The target is a thioredoxin-like fold domain-containing protein from Candidatus Altarchaeota.

Target sequence: MVKLILYTGTNCPKCPAAHEIVEEVANELGLVYDRDYVVKNIDEEEVMIEALQYQIASTPAIVINDEAVFIAEVPTKEELLDKLKN

Starting nanobody, numbered sequentially along its chain: QVQLQESGGGLVQPGGSLRLSCAASGLISFINFEGWFRQAPGKEREFVAMILLRRGRIDYADSVKGRFTISRDNGKNTVYLQMDSLKPEDTAVYYCAAVLYFPYDGGDNDYKMSWGQGTQVTVSS

This is the structural model for those sequences.
């Protein structure tokens, strides 16, 4: 139903904060890892190729239902919740 | 830090062919990926083709597989997009893009994306 991808990088200072926000929102909405959302690292070649198809080369980045909604920024919890309700 | 210069766009009839070129200059030794994106009027920019410079891995959008071919001349630091069997749906501005990798540069990300200015391709009878 919801499809959310969080793209991270190994050397990404903002990524831990973005990951925490995604986990908080997933817990609140009852999203299940691997079913409703995944976290992927763009240092993996296949992941970078996938992200580039969304025109993403900077992390953290969040794709919701095949649309890149946050790139190179950490959303607030409220901003992320808003994107998931639409 | 990387400059990308597209060329080769133009007007062509359906079924025709064009070859786009993208010459890279500047910090070219940091380029990991090069490729092409396109934007049709009123639509979002979309992926077309990409090549991983280190391993030569190539990926295409489904809509262009079998018709478009990406290649690279390492000696000229130039990537090409051969477009055959062109359709009116291929009409768009085509952008060259490069992904640079800068580990430990003190920034927020190891990767940076650079774009060319675009070249118009029009497929019309």
């Amino acid at each position: 139903m919801v499809k959310l991808i969080l793209y991270t990088g190994t050397n990404c200072p903002k990524c831990p904060a973005a990951h925490e926000i995604v986990e908080e929102v997933a817990n609140e909405l009852g999203l299940v890892y691997d079913r409703d959302y995944v976290v992927k690292n763009i240092d993996e070649e296949e992941v970078m190729i996938e992200a580039l198809q969304y025109q993403i080369a900077s992390t953290p980045a969040i794709v919701i239902n095949d649309e890149a909604v946050f790139i190179a920024e950490v959303p607030t919890k409220e901003e992320l919740l808003d994107k998931l309700k639409n | 830090q990387v400059q990308l210069q597209e060329s080769g766009g133009g007007l062509v009839q359906p079924g025709g062919s064009l070859r786009l070129s993208c010459a890279a200059s500047g910090l070219i030794s940091f380029i990991n990926f090069e490729g092409w994106f396109r934007q049709a009027p009123g639509k979002e920019r979309e992926f077309v083709a990409m090549i991983l410079l280190r391993r030569g891995r190539i990926d295409y959008a489904d809509s262009v597989k079998g018709r478009f071919t990406i290649s690279r001349d390492n000696g000229k630091n130039t990537v090409y997009l051969q477009m055959d069997s062109l359709k009116p749906e291929d009409t768009a501005v085509y952008y060259c893009a490069a992904v640079l990798y800068f580990p430990y540069d003190g920034g927020d990300n190891d990767y940076k994306m650079s774009w060319g200015q675009g070249t118009q391709v029009t497929v019309s009878s």

All structures and binding outcomes here are computed predictions, and none comes from an experiment.

Step 1. Do serine in place of the binder's Asp108 and asparagine in place of its Asp110 improve binding, or are they a liability?

Result: Neither; the pair is predicted to be about neutral, and the starting design stays. In the CDR3 loop, Asp108 forms a salt bridge with target Lys14, whereas serine only grazes target Asn11. Replacing Asp110 removes a negative charge near target Asp43, but also a hydrogen bond to Asn11. Relief from repulsion may offset the lost attractions.

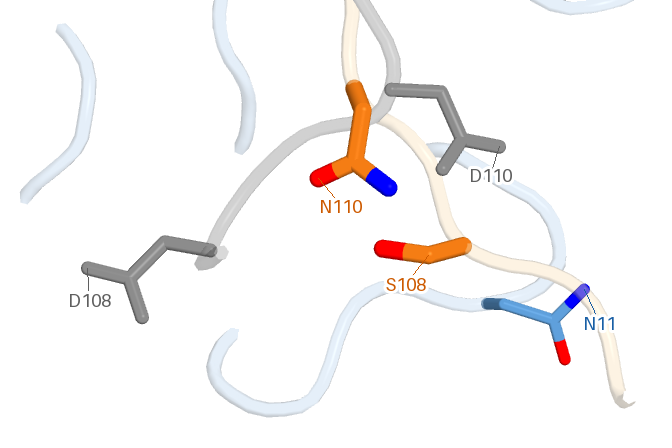
Serine and asparagine in place of Asp108 and Asp110 near target Asn11, with old side chains gray, new ones orange and target residues blue. Here and below, any dashes link polar atoms that lie close in one sampled model; the description keeps to bonds found in a majority of the models.

Step 2. Would you expect tyrosines in place of Phe33 and Asp108 to loosen this binder's hold?

Result: No, the predicted hold tightens, and both substitutions are carried forward. In CDR1, Tyr33 rests against target Met48 and Leu52, as phenylalanine does. Tyr108 gives up the salt bridge to lie against the target loop of Asn11, Cys12 and Pro13, while binder Asn109 and Asp110 lose their contacts. A broad ring covering that loop is a plausible source of the gain, though neither substitution is tested alone.

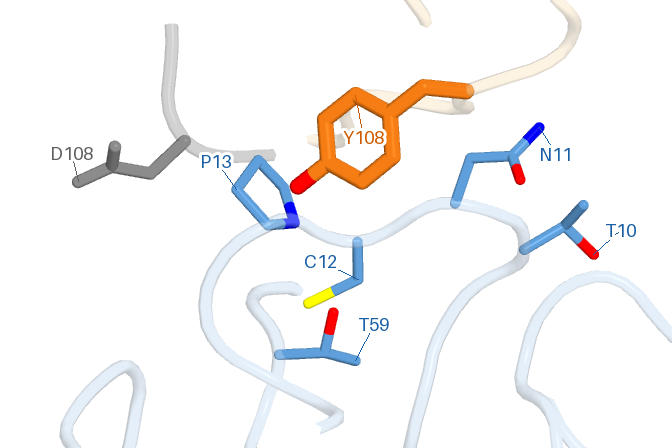
Tyrosine in place of Asp108, with target Asn11, Cys12 and Pro13.

Step 3. Is a binder with threonine in place of Arg55 and tyrosine in place of Asn109 worse at binding than the best design so far?

Result: Yes, it is predicted to be worse. In CDR2, Thr55 offers target Glu45 a hydrogen bond where arginine forms a salt bridge. Tyr109 gains contact with target Asn11, but binder Trp115 leaves target Gln55. The lost charge pairing may outweigh the added packing.

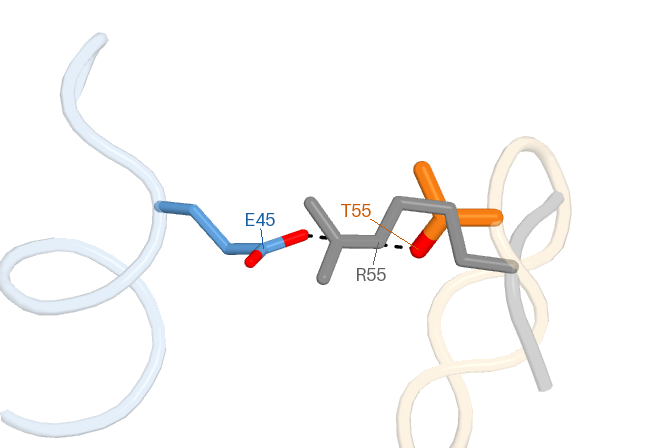
Threonine in place of Arg55, beside target Glu45.

Step 4. Suppose the binder receives tyrosine in place of Arg57 and valine in place of Tyr111. What happens to binding?

Result: Predicted binding falls sharply. In the best design so far, Arg57 pairs with target Glu45 and Glu46, and Tyr111 nestles against target Ile42, Met48 and Ala57. The variant cannot be placed reliably on the target, so its contacts are unknown, but losing both a positive charge and a large ring is a likely cause.

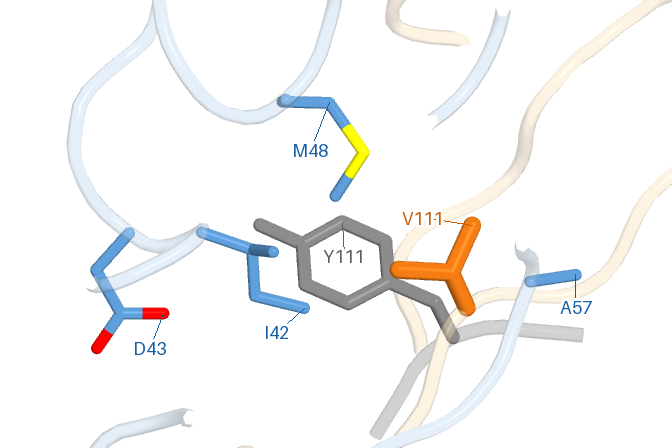
Valine in place of Tyr111, with target Ile42, Asp43, Met48 and Ala57.

Step 5. What is your verdict on glycine in place of binder Asn109 and valine in place of Met113: tighter, looser or the same?

Result: About the same in the prediction, so neither is kept. Asn109 has no lasting contact to lose. Val113 still meets target Ala57 and touches target Leu52 instead of Gln55, while nearby framework contacts rearrange. Position 113 seems to tolerate a smaller nonpolar side chain.

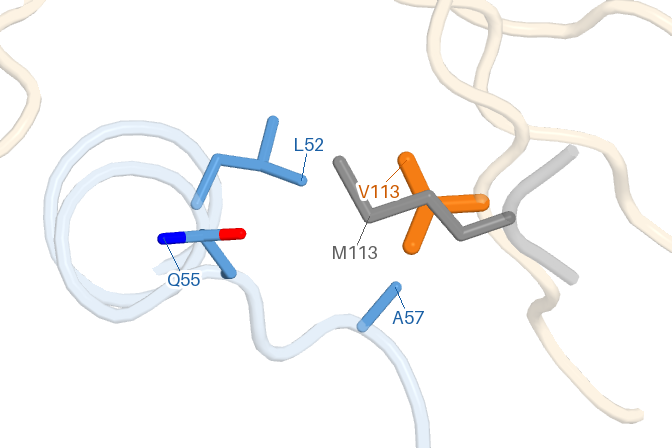
Valine in place of Met113, with target Leu52, Gln55 and Ala57.

Step 6. Do threonine in place of the binder's Leu52 and phenylalanine in place of its Tyr111 help binding, or are they a liability?

Result: They are a predicted liability. Thr52 touches target Glu45 and Ile49, and Phe111 keeps a ring against target Ile42 and Met48. However, binder Arg55 and Arg57 both lose their salt bridges to Glu45. The cost may lie in unsettling these CDR2 neighbours, although the missing tyrosine hydroxyl could also matter.

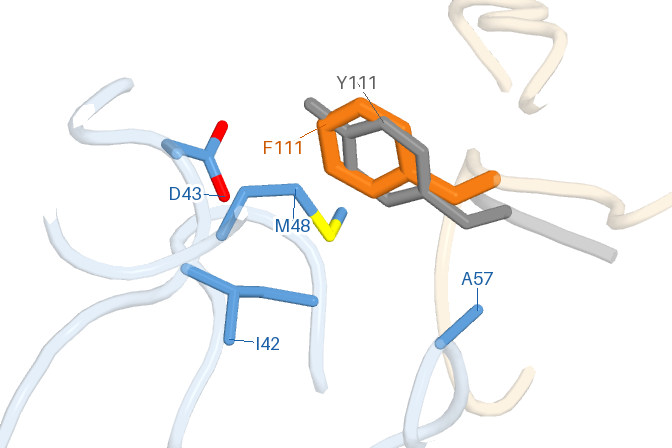
Phenylalanine in place of Tyr111, with target Ile42, Asp43, Met48 and Ala57.

Step 7. With methionine in place of Tyr108 and asparagine in place of Tyr111, is the binder worse than the best design so far?

Result: Yes, its computed binding is worse. Met108 leaves the target's Asn11 to Pro13 loop and only brushes target Ser58. Asn111 makes a backbone hydrogen bond to Ser58 but gives up the packing against target Ile42, Met48 and Ala57. A flexible chain and a small amide appear to be poor replacements for the rings.

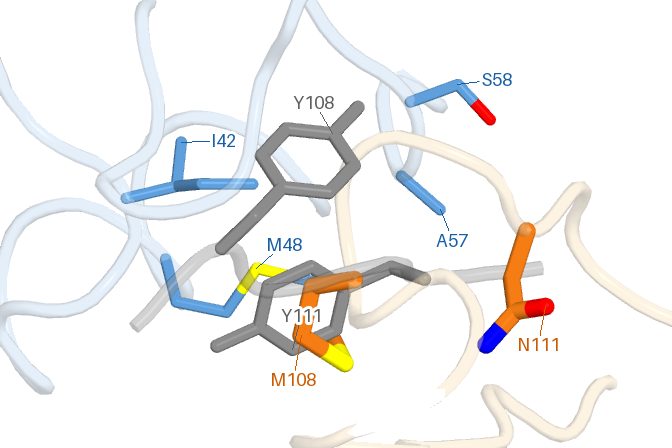
Methionine and asparagine in place of Tyr108 and Tyr111, with target Ile42, Met48, Ala57 and Ser58.

Step 8. Would you expect methionine in place of Tyr33 and glutamate in place of Tyr111 to loosen the binder's hold?

Result: Yes, the modelled hold loosens greatly, and no dependable bound structure emerges. Both tyrosines lie against a nonpolar patch around target Met48. Glutamate would bring a negative charge to that patch, close to target Asp43, which is probably unfavorable. Its effect cannot be separated from that of Met33.

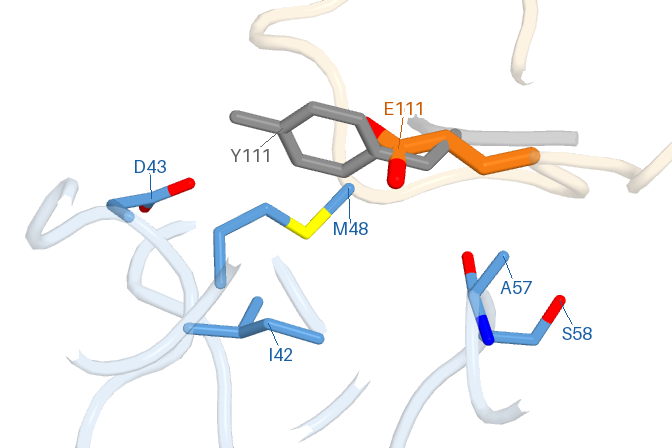
Glutamate in place of Tyr111, with target Ile42, Asp43, Met48, Ala57 and Ser58.

Step 9. What happens to binding if the binder takes tyrosine in place of Arg55 and arginine in place of Tyr108?

Result: Binding is predicted to drop steeply. The pair removes the charge that position 55 offers target Glu45, along with the ring covering target Asn11, Cys12 and Pro13. Either loss could contribute, but the modelled complex is too uncertain to show where the new side chains go.

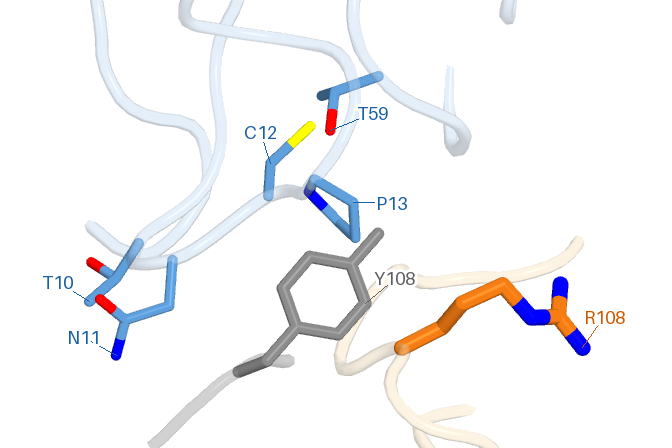
Arginine in place of Tyr108, overlaid on the earlier design's pose near target Asn11, Cys12 and Pro13.

Step 10. Tighter, looser or the same: how do you judge glutamate in place of binder Arg55 and leucine in place of Val99?

Result: Much looser, by prediction, with no trustworthy placement of the binder. Glu55 would set a negative charge opposite target Glu45, presumably turning attraction into repulsion. In CDR3, Val99 already touches target Leu52, so a larger leucine might also crowd the interface.

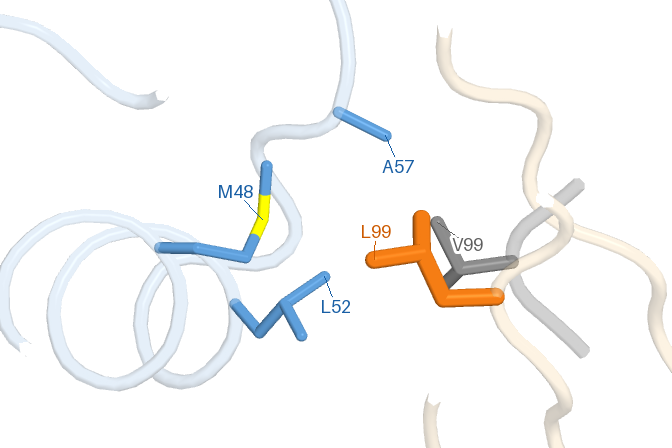
Leucine in place of Val99, with target Met48, Leu52 and Ala57.

Step 11. Do isoleucine in place of binder Val99 and lysine in place of Tyr108 improve binding, or are they a liability?

Result: They are a large predicted liability. Ile99 keeps contact with target Leu52 and reaches Ala57, but Lys108 merely skims target Asn11 and Pro13. Binder Arg45 also loses a hydrogen bond to target Gln55. Uncovering the loop is a likely cost, consistent with the variants carrying methionine or arginine at 108.

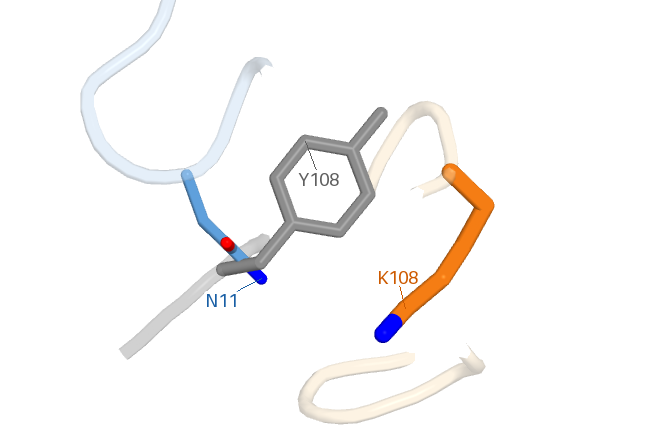
Lysine in place of Tyr108, near target Asn11.

Step 12. Would you expect proline in place of the binder's Leu52 and asparagine in place of its Arg55 to weaken its hold?

Result: Yes, the predicted hold is far weaker. Both original residues engage target Glu45, leucine by packing and arginine by charge. The variant's contacts cannot be read with confidence, but asparagine cannot form a salt bridge, and proline may distort the CDR2 backbone.

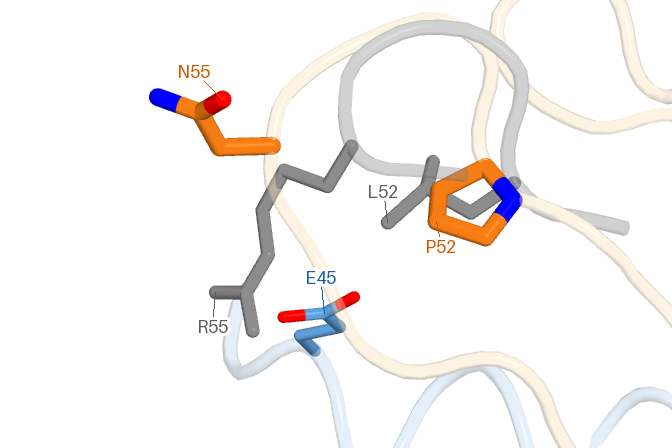
Proline and asparagine in place of binder Leu52 and Arg55, beside target Glu45.

Step 13. Is a binder with glutamine in place of Gly106 and asparagine in place of Gly107 worse than the best design so far?

Result: Yes, it is expected to bind less well. Gln106 finds no stable partner, and Asn107 only grazes target Pro13, while binder Tyr108 loses its contact with that proline. Glycine permits backbone shapes that other residues resist, so these CDR3 glycines may help position the ring.

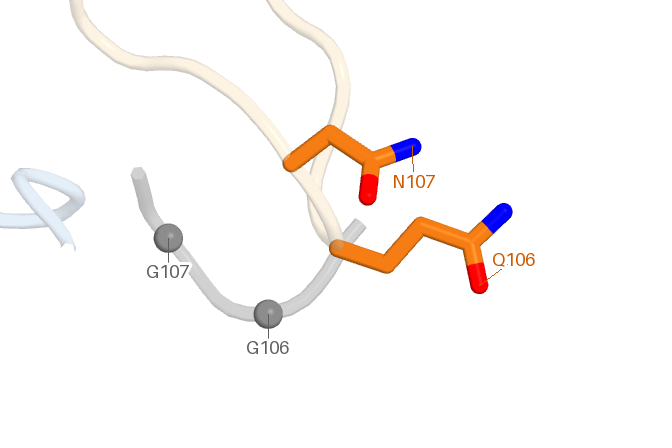
Glutamine and asparagine in place of Gly106 and Gly107, with no target residue near enough to draw.

Step 14. Suppose you put threonine in place of binder Tyr108 and arginine in place of Asn109. What happens to binding?

Result: Computed binding decreases. Thr108 makes only glancing contact with target Asn11 and Pro13, and Arg109 scarcely reaches Asn11. Threonine is probably too small to cover the loop as tyrosine does, and the arginine finds no salt bridge to compensate.

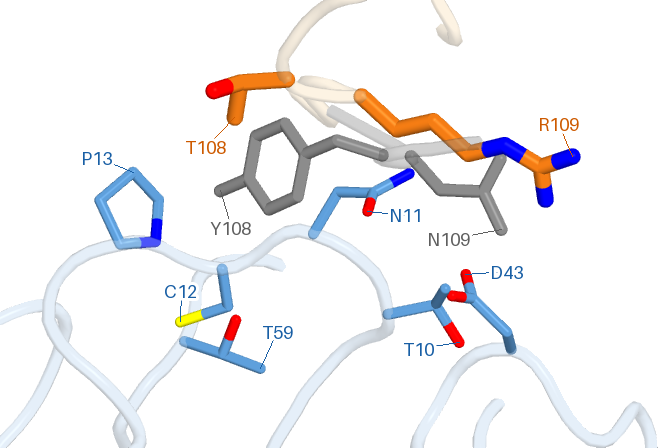
Threonine and arginine in place of Tyr108 and Asn109, with target Asn11, Cys12, Pro13 and Asp43.

Step 15. What is your verdict on histidine in place of binder Arg55 and tyrosine in place of Gly107: tighter, looser or the same?

Result: Looser, according to the prediction. Histidine, shorter than arginine and mostly uncharged, hardly meets target Glu45, and the salt bridge disappears. Tyr107 only brushes target Asn11 despite its size. The pair seems to give up charge pairing and flexibility for little new contact.

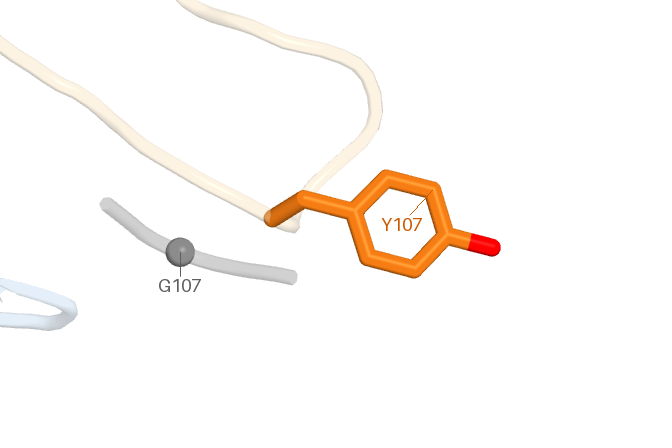
Tyrosine in place of Gly107, with no target residue near enough to draw.

Step 16. Do histidine in place of binder Tyr33 and lysine in place of Tyr101 improve binding, or are they a liability?

Result: They greatly improve predicted binding, and both are kept. His33 only lightly touches target Met48 and Ile49, where tyrosine lies against Met48 and Leu52. Position 101, in CDR3, has no lasting target contact before or after. Elsewhere, binder Phe47 gains packing against target Leu52 and binder Tyr111 a hydrogen bond to target Asp43, while binder Arg57 leaves target Ile49. That hydrogen bond also appears in poorer variants, so the contacts do not explain so large a gain, and neither substitution can be credited alone.

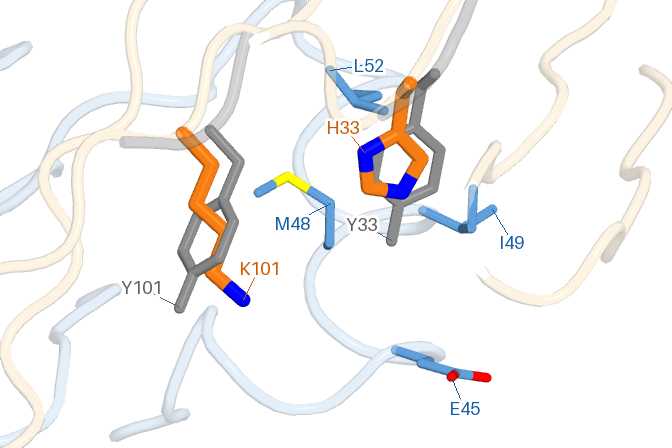
Histidine and lysine in place of Tyr33 and Tyr101, with target Glu45, Met48, Ile49 and Leu52.

The best design overall comes from step 16 and is predicted to bind far better than the start. It carries histidine in place of Phe33, lysine in place of Tyr101 and tyrosine in place of Asp108.

Final sequence: QVQLQESGGGLVQPGGSLRLSCAASGLISFINHEGWFRQAPGKEREFVAMILLRRGRIDYADSVKGRFTISRDNGKNTVYLQMDSLKPEDTAVYYCAAVLKFPYDGGYNDYKMSWGQGTQVTVSS

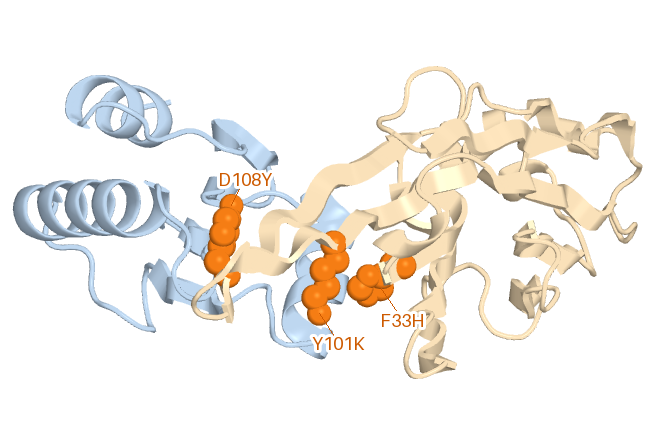
The final complex, with the target pale blue, the binder pale orange and side chains that differ from the start as orange spheres.

Against this target, the predictions favor positive charge facing the acidic part of its helix. Binder Arg55 and Arg57 pair with target Glu45, and Arg57 also with Glu46, with binder Leu52 packed alongside. They also favor large aromatic side chains in CDR3: Tyr108 over target Asn11, Cys12 and Pro13, and Tyr111 against target Ile42, Met48 and Ala57, with a hydrogen bond to Asp43. His33 and Lys101 are favored as a pair, for reasons that remain unclear.

Nonpolar binder residues Phe47, Met50, Val99 and Met113 surround target Leu52, while framework Phe37, Arg45 and Trp115 hold target Gln55. Of these, only 99 and 113 are varied, and valine appears acceptable at 113.

Because every substitution comes with a partner, advice on single positions is an inference. With that caution, the predictions argue against removing or reversing the CDR2 positive charges, putting threonine or proline at binder position 52, exchanging Tyr108 or Tyr111 for small, flexible or charged side chains, and adding bulk at Gly106 and Gly107.